Variants of an antibody Fv modelled against a Sphingomonadaceae ECF-type sigma factor

The starting design was a 223-residue antibody Fv, modelled on a largely helical surface of an ECF-type sigma factor from Sphingomonadaceae.

Target sequence: MNDSHDPALLERLEDALLRLPRIQRDIFLAVRLDALSYGEIAERTGLTKRQVERLFAKALGNFSRNLRDPLRQRWRRWLR

Starting design: VH: QVQLQESGPGLVKPSETLSLTCTVSGFYMFLYEWHWVRQAPGKGLEWLGVILPRGRTNYNTPFTSRLTISVDTSKNQFSLKLSSVTAADTAVYYCARHEFESLEHWGQGTLVTVSS VL: EIVLTQSPDFQSVTPKEKVTITCRASQSVSNYLHWYQQKPDQSPKLLIKHDTVRESGIPSRFSGSGSGTDFTLTINSLEAEDAATYYCQQIYSDIFTFGQGTKLEIK

Backbone model:
Amino acid sequence: MNDSHDPALLERLEDALLRLPRIQRDIFLAVRLDALSYGEIAERTGLTKRQVERLFAKALGNFSRNLRDPLRQRWRRWLR
Amino acid sequence: QVQLQESGPGLVKPSETLSLTCTVSGFYMFLYEWHWVRQAPGKGLEWLGVILPRGRTNYNTPFTSRLTISVDTSKNQFSLKLSSVTAADTAVYYCARHEFESLEHWGQGTLVTVSS
Amino acid sequence: EIVLTQSPDFQSVTPKEKVTITCRASQSVSNYLHWYQQKPDQSPKLLIKHDTVRESGIPSRFSGSGSGTDFTLTINSLEAEDAATYYCQQIYSDIFTFGQGTKLEIK
């Protein structure tokens, strides 16, 4: 069970998401966990649909980068 | 969508600890911020505090010595404990989820009366 | 500590009238001022966030305005269902605060 629910993997995913800028994390979670459309997010944030789309794309890119480099991000955060 | 439900004893004796649980239906909790707000009968809303991802808490100043907020992600719950209660702690207690820089989802509230 | 002072505390209003509720903050909270509606025996409902942004599903008769320390919620042709208590909230600080509330009743 631990490999399919590996605590170290889960912690890395959570850390990668927590290192996103706040609006990007909120949009990522709204799309992936609350299943909101970009239009619904635009209505709730006051952003345009295009702005939401750009922020989600940034969130995906930053999430991928944070996953690939967890040591650098954790090292920098730990020292600060 | 996400639904929150407060539960716990409706009556608590003075000097004891008020303990409430908010159950979050079918949802991953750890990445969100979870809040408690209360409202004494006939009075306004009072923000109590928040639990953040990784368990850090931030409490409203009057409550820093008496309030504990905790989370159990395996049970999809977060909790409120308020020690040394008095009649002034009689209120409807609400749990809420914070996202998009606002308290977007609220529980229905539960009344807790502090009385002998 | 950021104190929010609402005005008026109470107002009895006639349907179709324009209603204005003010919220004054003890320091600037621009972009971080929200408005909630609470009907009797219900949980609060978010109306306006970030000073002026109407939440999804909120009728267009509700609008928010203001900046800095002075904010206004306007109901631009009151309906009977708008009888409720209204709260401003700031989230500029790490300690959130609410205004004391403004109760609207229908004449």

All structures and binding changes were computed predictions, not measurements. Numbering is sequential along each chain, and binder residues are marked VH or VL.

VH Phe100, in CDR-H3, lay against target Ile23, Asp26, Ile27, Ala30, Ile41 and Thr45, while CDR-H1 covered target Glu14 and a patch of leucines. Salt bridges joined VH Glu33 to target Arg22 and Arg25, VH Arg54 to target Glu11 and Asp15, and VH Arg97 to target Asp34. VL met target Glu43 and Arg44. Each trial modified the best design so far, called the reference.

Trial 1 evaluated VH Y28S + F30L, which gave a looser predicted binder than the starting design. In CDR-H1, VH Tyr28 had rested on target Leu33 and VH Phe30 on target Glu14. The variant could not be placed reliably, and the effects of the two changes could not be separated.

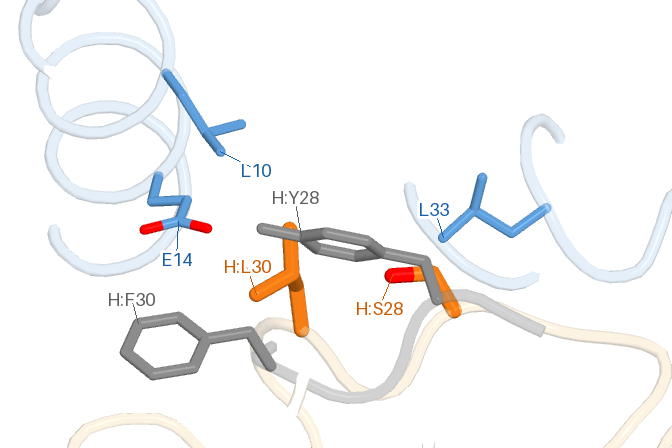
VH Y28S + F30L overlaid on the earlier pose near target Leu10, Glu14 and Leu33, with old side chains gray, new ones orange and target residues blue. Each close-up shows one of several predicted models, with close polar atoms joined by dashes; the discussion ignores those that don't recur across predictions.

For VL V53F in trial 2, the predicted binding verdict was favorable. The CDR-L2 valine had only grazed target Thr45 and Gly46, whereas phenylalanine covered target Glu43 through Gly46, where a helix runs into a loop. The larger ring probably reached surface that valine could not. Elsewhere, VH His98 and VH Glu101 gained contacts with target Leu79 and Arg80, respectively, and VH Arg54 lost a hydrogen bond to the target Glu11 backbone. This variant became the reference.

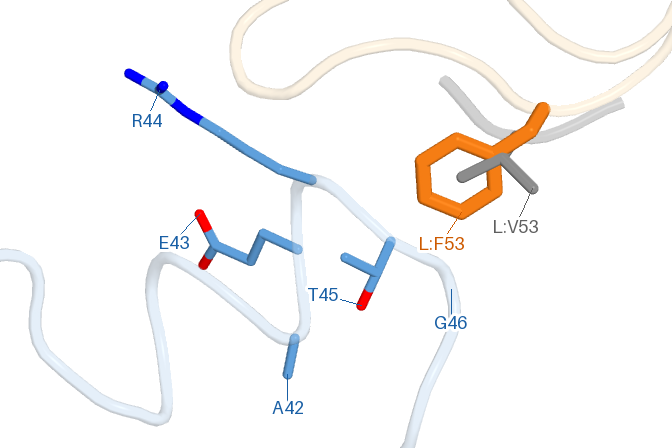
VL V53F beside target Ala42, Glu43, Arg44, Thr45 and Gly46.

The VH R54F variant of trial 3 was expected to bind far more weakly than the reference. The CDR-H2 arginine had paired with target Glu11 and Asp15 and leaned on target Leu18. No dependable pose emerged, but a ring could offer only packing, which suggested that the charge mattered.

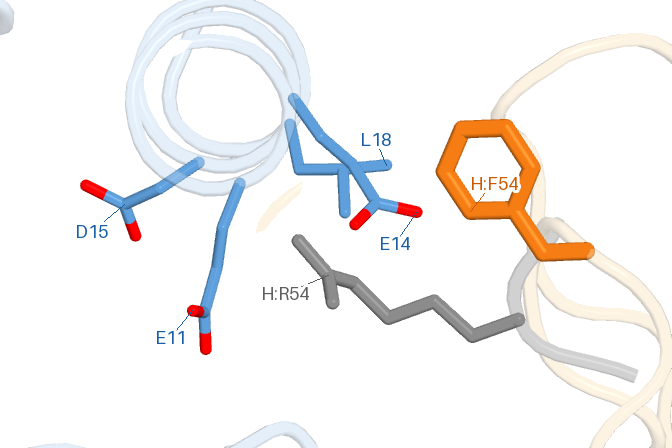
VH R54F with target Glu11, Glu14, Asp15 and Leu18.

Trial 4 tested VL Y32R + K49R, and the modelled binder was looser than the reference. VL Tyr32 had rested against target Arg80, while its replacement found no lasting partner, possibly because like charges repel. VL Arg49, in the framework, kept the lysine's hydrogen bond to the target Arg44 backbone and added packing there. The pose shifted, and VH lost contacts with target Ile23 and Leu79.

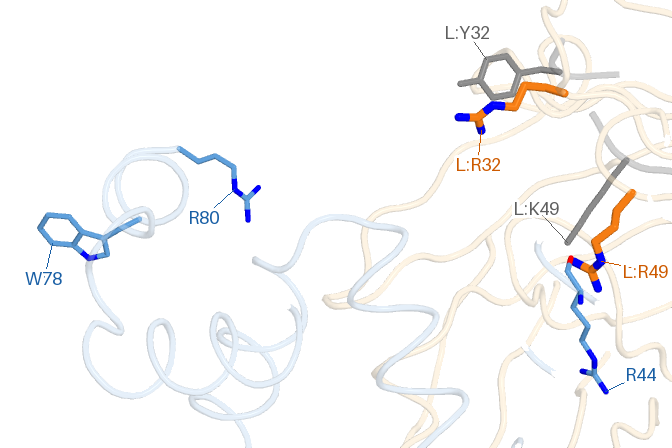
VL Y32R + K49R with target Arg44, Trp78 and Arg80.

For VH E33D + R56K in trial 5, the computed verdict was strongly unfavorable. VH Glu33 had bridged target Arg22 and Arg25 and touched target Leu79, while VH Arg56 had sat near the like-charged target Arg76. The shorter aspartate may have failed to reach its partners, although the paired change and an uncertain pose left this unresolved.

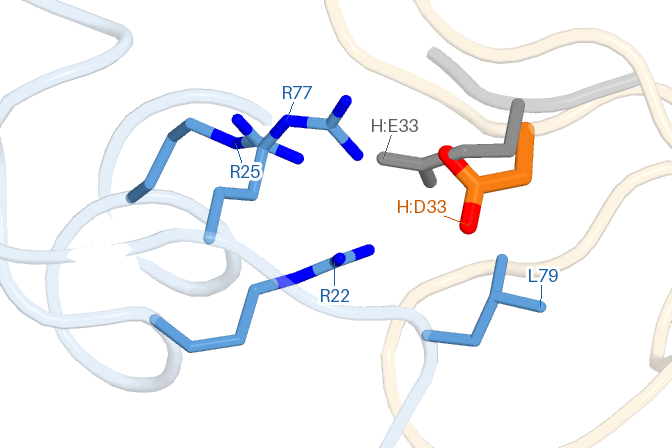
VH E33D overlaid on the earlier pose, with target Arg22, Arg25, Arg77 and Leu79.

The VH R54G + VL Y92F variant of trial 6 was predicted to bind much more weakly. Glycine removed the side chain that had paired with target Glu11 and Asp15. VL Tyr92, which had held target Arg80 through packing and a backbone hydrogen bond, lost only its hydroxyl. The missing arginine seemed the likelier cause, though no reliable complex was obtained.

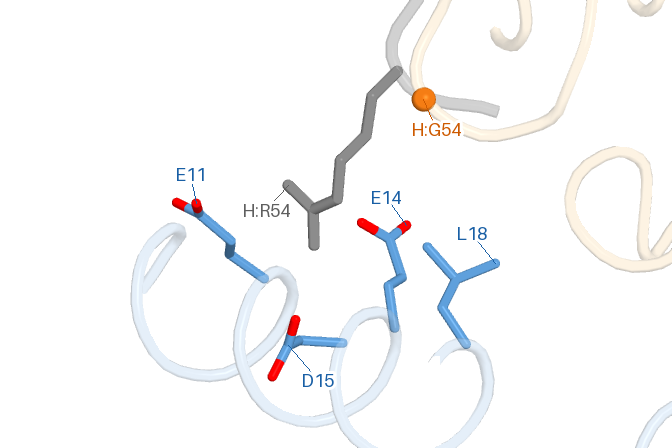
VH R54G overlaid on the earlier pose, with target Glu11, Glu14, Asp15 and Leu18.

Trial 7 examined VH R54A + VL Y92R, which yielded a far looser predicted binder. Alanine could not form the salt bridges of VH Arg54, and the VL change put a positive charge where tyrosine had met target Arg80. Either could have contributed, and the variant's placement was uncertain.

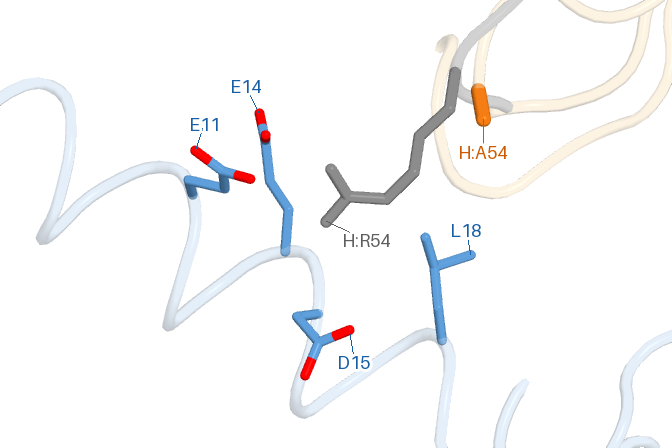
VH R54A overlaid on the earlier pose, with target Glu11, Glu14, Asp15 and Leu18.

For VL F53S + Y92Q in trial 8, the predicted verdict was about neutral, and the reference was kept. Serine only brushed target Thr45 and Gly46, and glutamine did not retain the contact with target Arg80. The Fv shifted, losing VH contacts with target Leu79 and Arg80 as VL Lys49 settled against target Arg44. The contacts did not explain why these losses cost so little.

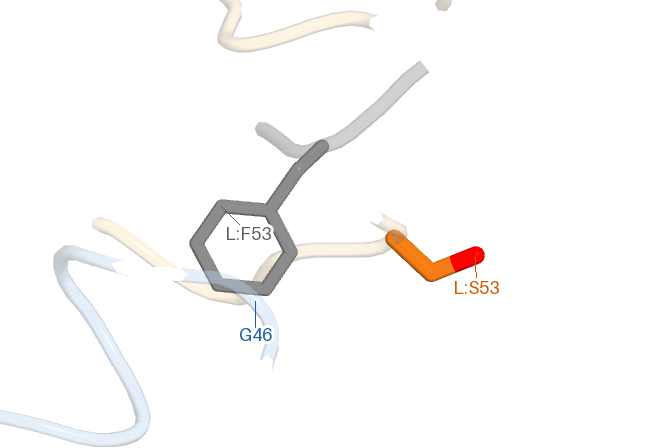
VL F53S near target Gly46, with the old binder overlaid on the new pose.

The VH F100Q variant of trial 9 was expected to show far weaker binding. The ring had occupied the largely nonpolar site around target Ile23, Ile27, Ala30 and Ile41. A flexible, polar glutamine presumably filled it poorly, and no trustworthy pose was found.

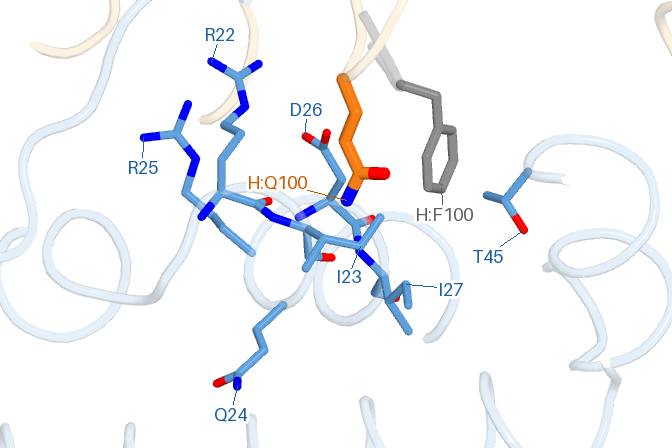
VH F100Q overlaid on the earlier pose, with target Arg22 through Ile27 and Thr45.

Trial 10 evaluated VH Y28G + F30L, and the result was a tighter predicted binder, which became the reference. VH Tyr28, by then hydrogen-bonded to target Glu14, gave way to a glycine that skimmed target Leu33, while VH Leu30 preserved the packing on target Glu14. VH Phe27 lost its packing on target Leu33, and VH Tyr32 its hydrogen bond to target Asp34, so contacts did not account for the gain. Glycine may have allowed a loop shape that serine did not in trial 1, but that trial also lacked VL V53F.

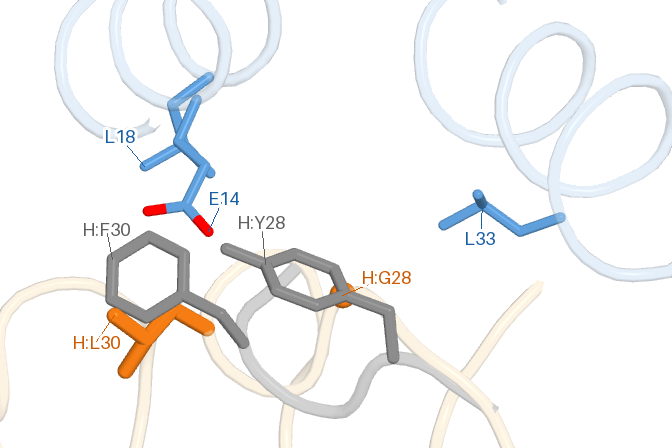
VH Y28G + F30L with target Glu14, Leu18 and Leu33.

For VH G28P in trial 11, the computed verdict was strongly unfavorable. Proline packed against target Leu33, which glycine had scarcely reached, and VH Phe27 regained its packing there. The added contact did not explain the result; proline's restricted backbone may have strained CDR-H1.

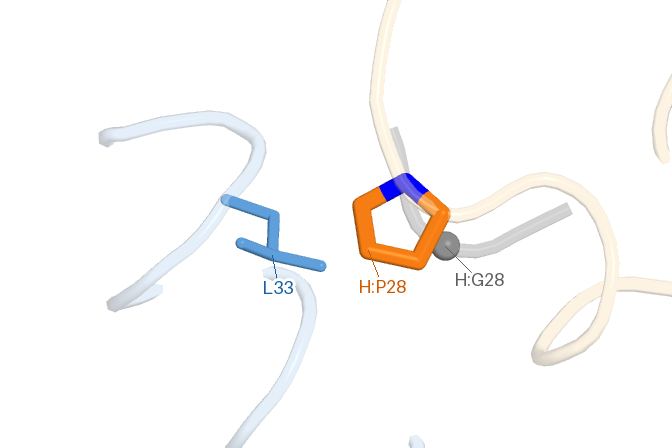
VH G28P beside target Leu33.

The VH E104G variant of trial 12 was predicted to bind far more weakly. This CDR-H3 glutamate had lightly touched target Arg44, and glycine made no stable contact. VH Leu31 lost target Leu18, although contacts formed with target Asp34 and Trp78. Lost charge attraction or a more mobile loop may have mattered more than these modest rearrangements.

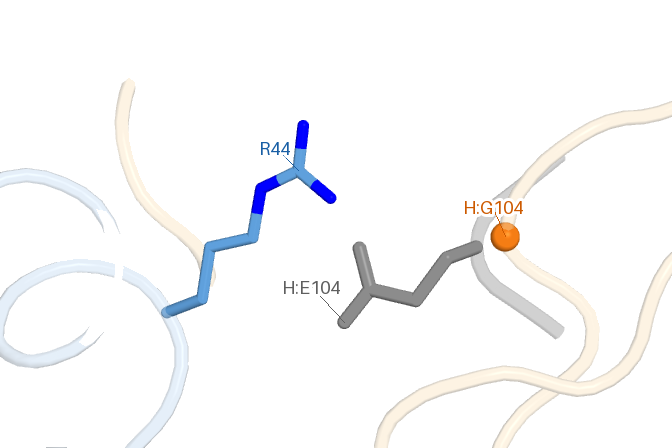
VH E104G beside target Arg44.

Trial 13 tested VH F27E + VL F53H, which produced a much looser binder in the prediction. VH Phe27 had lain at the edge of target Leu33, and VL Phe53 had covered target Glu43 through Gly46. Both replacements were more polar, and glutamate might have disturbed the packing of CDR-H1 itself, but the complex was too uncertain to tell.

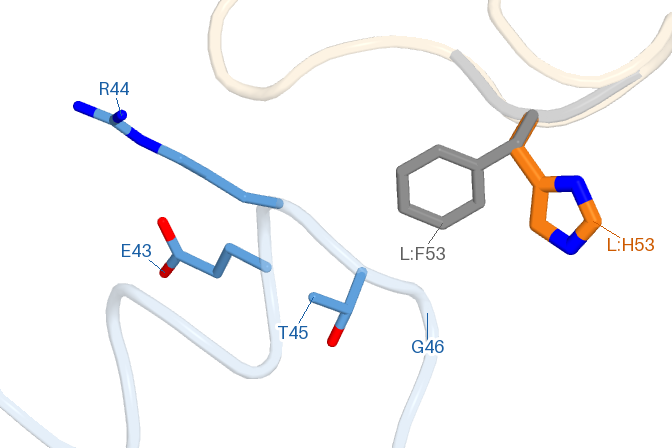
VL F53H overlaid on the earlier pose, with target Glu43, Arg44, Thr45 and Gly46.

For VH R54N + R56L in trial 14, the predicted verdict was strongly unfavorable. In the reference, VH Arg54 had paired with target Asp15 despite lying near target Arg76, whereas VH Arg56 had no consistent partner. As with every other replacement of VH Arg54, no reliable pose resulted, again suggesting a need for its positive charge.

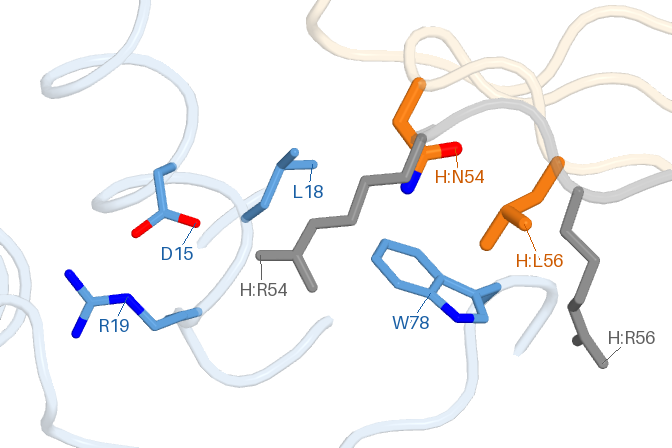
VH R54N + R56L overlaid on the earlier pose, with target Asp15, Leu18, Arg19 and Trp78.

The VH E33H + H98F variant of trial 15 was expected to bind much more weakly. VH His33 lost the glutamate's salt bridges to target Arg22 and Arg25. VH Phe98 lay on target Trp75, whereas histidine had packed on target Leu79 and hydrogen-bonded to its backbone. The pose moved, and VH Glu99 lost a salt bridge to target Arg44. Together with trial 5, this pointed tentatively to the loss of VH Glu33.

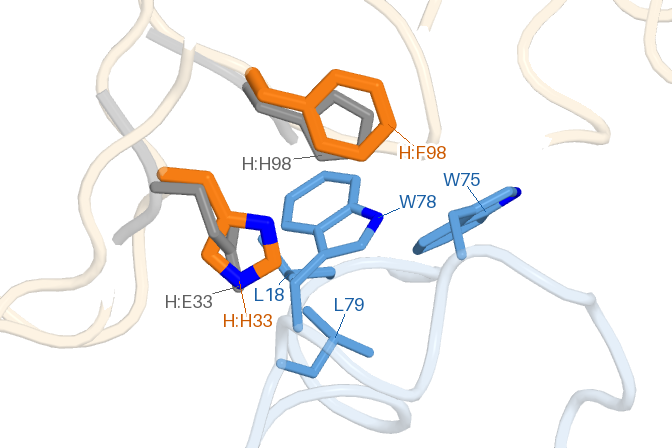
VH E33H + H98F near target Leu18, Trp75, Trp78 and Leu79, with the old binder overlaid on the new pose.

Trial 16 examined VL Y32E, and the modelled binder was looser than the reference. The CDR-L1 tyrosine had lain against target Arg80, but glutamate held no steady contact despite its complementary charge. VH His98 gained a hydrogen bond to target Arg22. With trial 4, this suggested that a ring suited the position better than either charge.

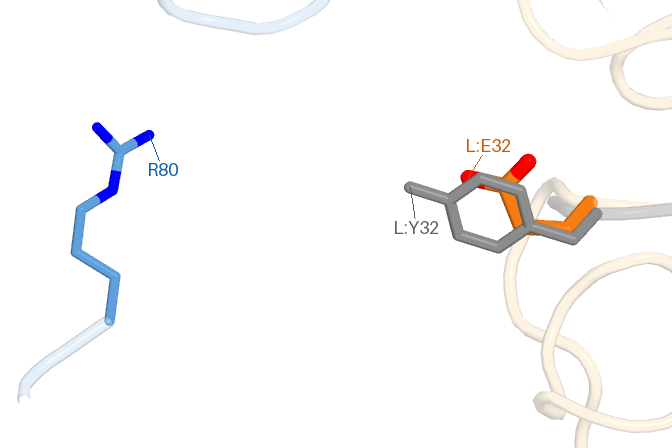
VL Y32E beside target Arg80.

For VH H98F + VL E55M in trial 17, the predicted verdict was favorable, and both changes were kept. VH Phe98 gave up the histidine's hold on target Leu79 and only grazed target Arg22 and Arg80. VL Met55, like the glutamate before it, scarcely met target Arg44. These contacts did not explain the gain, and neither change could be credited alone.

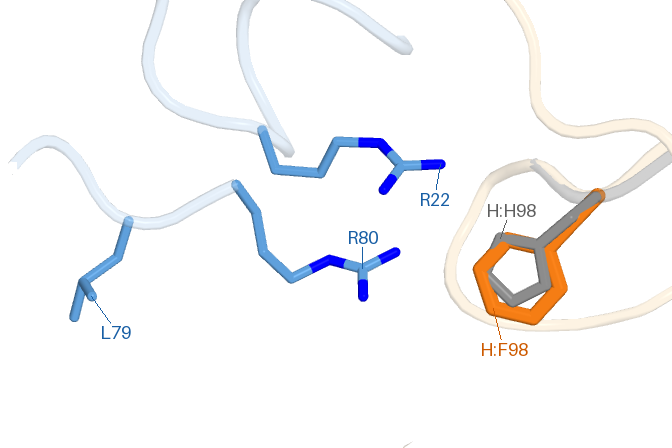
VH H98F with target Arg22, Leu79 and Arg80.

This last variant was the best overall. It carried VH Y28G + F30L + H98F and VL V53F + E55M, had a confidently modelled interface, and was predicted to bind far better than the starting design.

Final design: VH: QVQLQESGPGLVKPSETLSLTCTVSGFGMLLYEWHWVRQAPGKGLEWLGVILPRGRTNYNTPFTSRLTISVDTSKNQFSLKLSSVTAADTAVYYCARFEFESLEHWGQGTLVTVSS VL: EIVLTQSPDFQSVTPKEKVTITCRASQSVSNYLHWYQQKPDQSPKLLIKHDTFRMSGIPSRFSGSGSGTDFTLTINSLEAEDAATYYCQQIYSDIFTFGQGTKLEIK

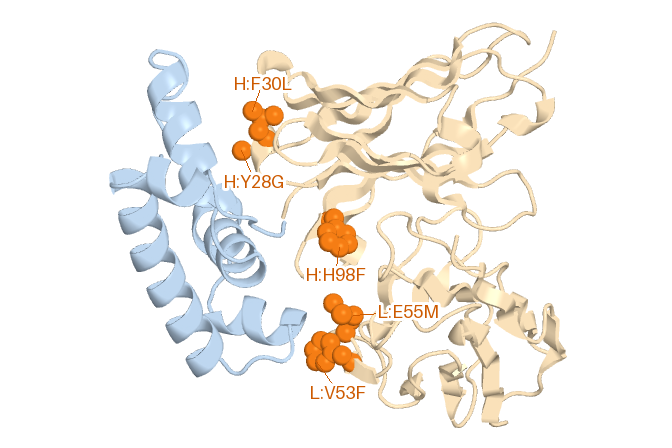
The final complex, with the target pale blue, the binder pale orange and side chains that differ from the start as orange spheres.

Overall, the predictions favored a nonpolar core flanked by matched charges. The core comprised an aromatic ring at VH 100 among the target's isoleucines, with VH Leu31, Tyr32 and Pro53 over its leucines. In the final model, VH Arg54 paired with target Asp15, VH Glu33 with target Arg22 and Arg80, VH Glu104 with target Arg44, and the untested VH Arg97 with target Asp34. The predictions also favored tyrosine at VL 32 and, less decisively, phenylalanine at VL 53, along with two pairs: VH Gly28 with VH Leu30, and VH Phe98 with VL Met55. They disfavored proline at VH 28, glutamine at VH 100, glycine at VH 104, a charge at VL 32, and every variant that replaced VH Glu33 or VH Arg54.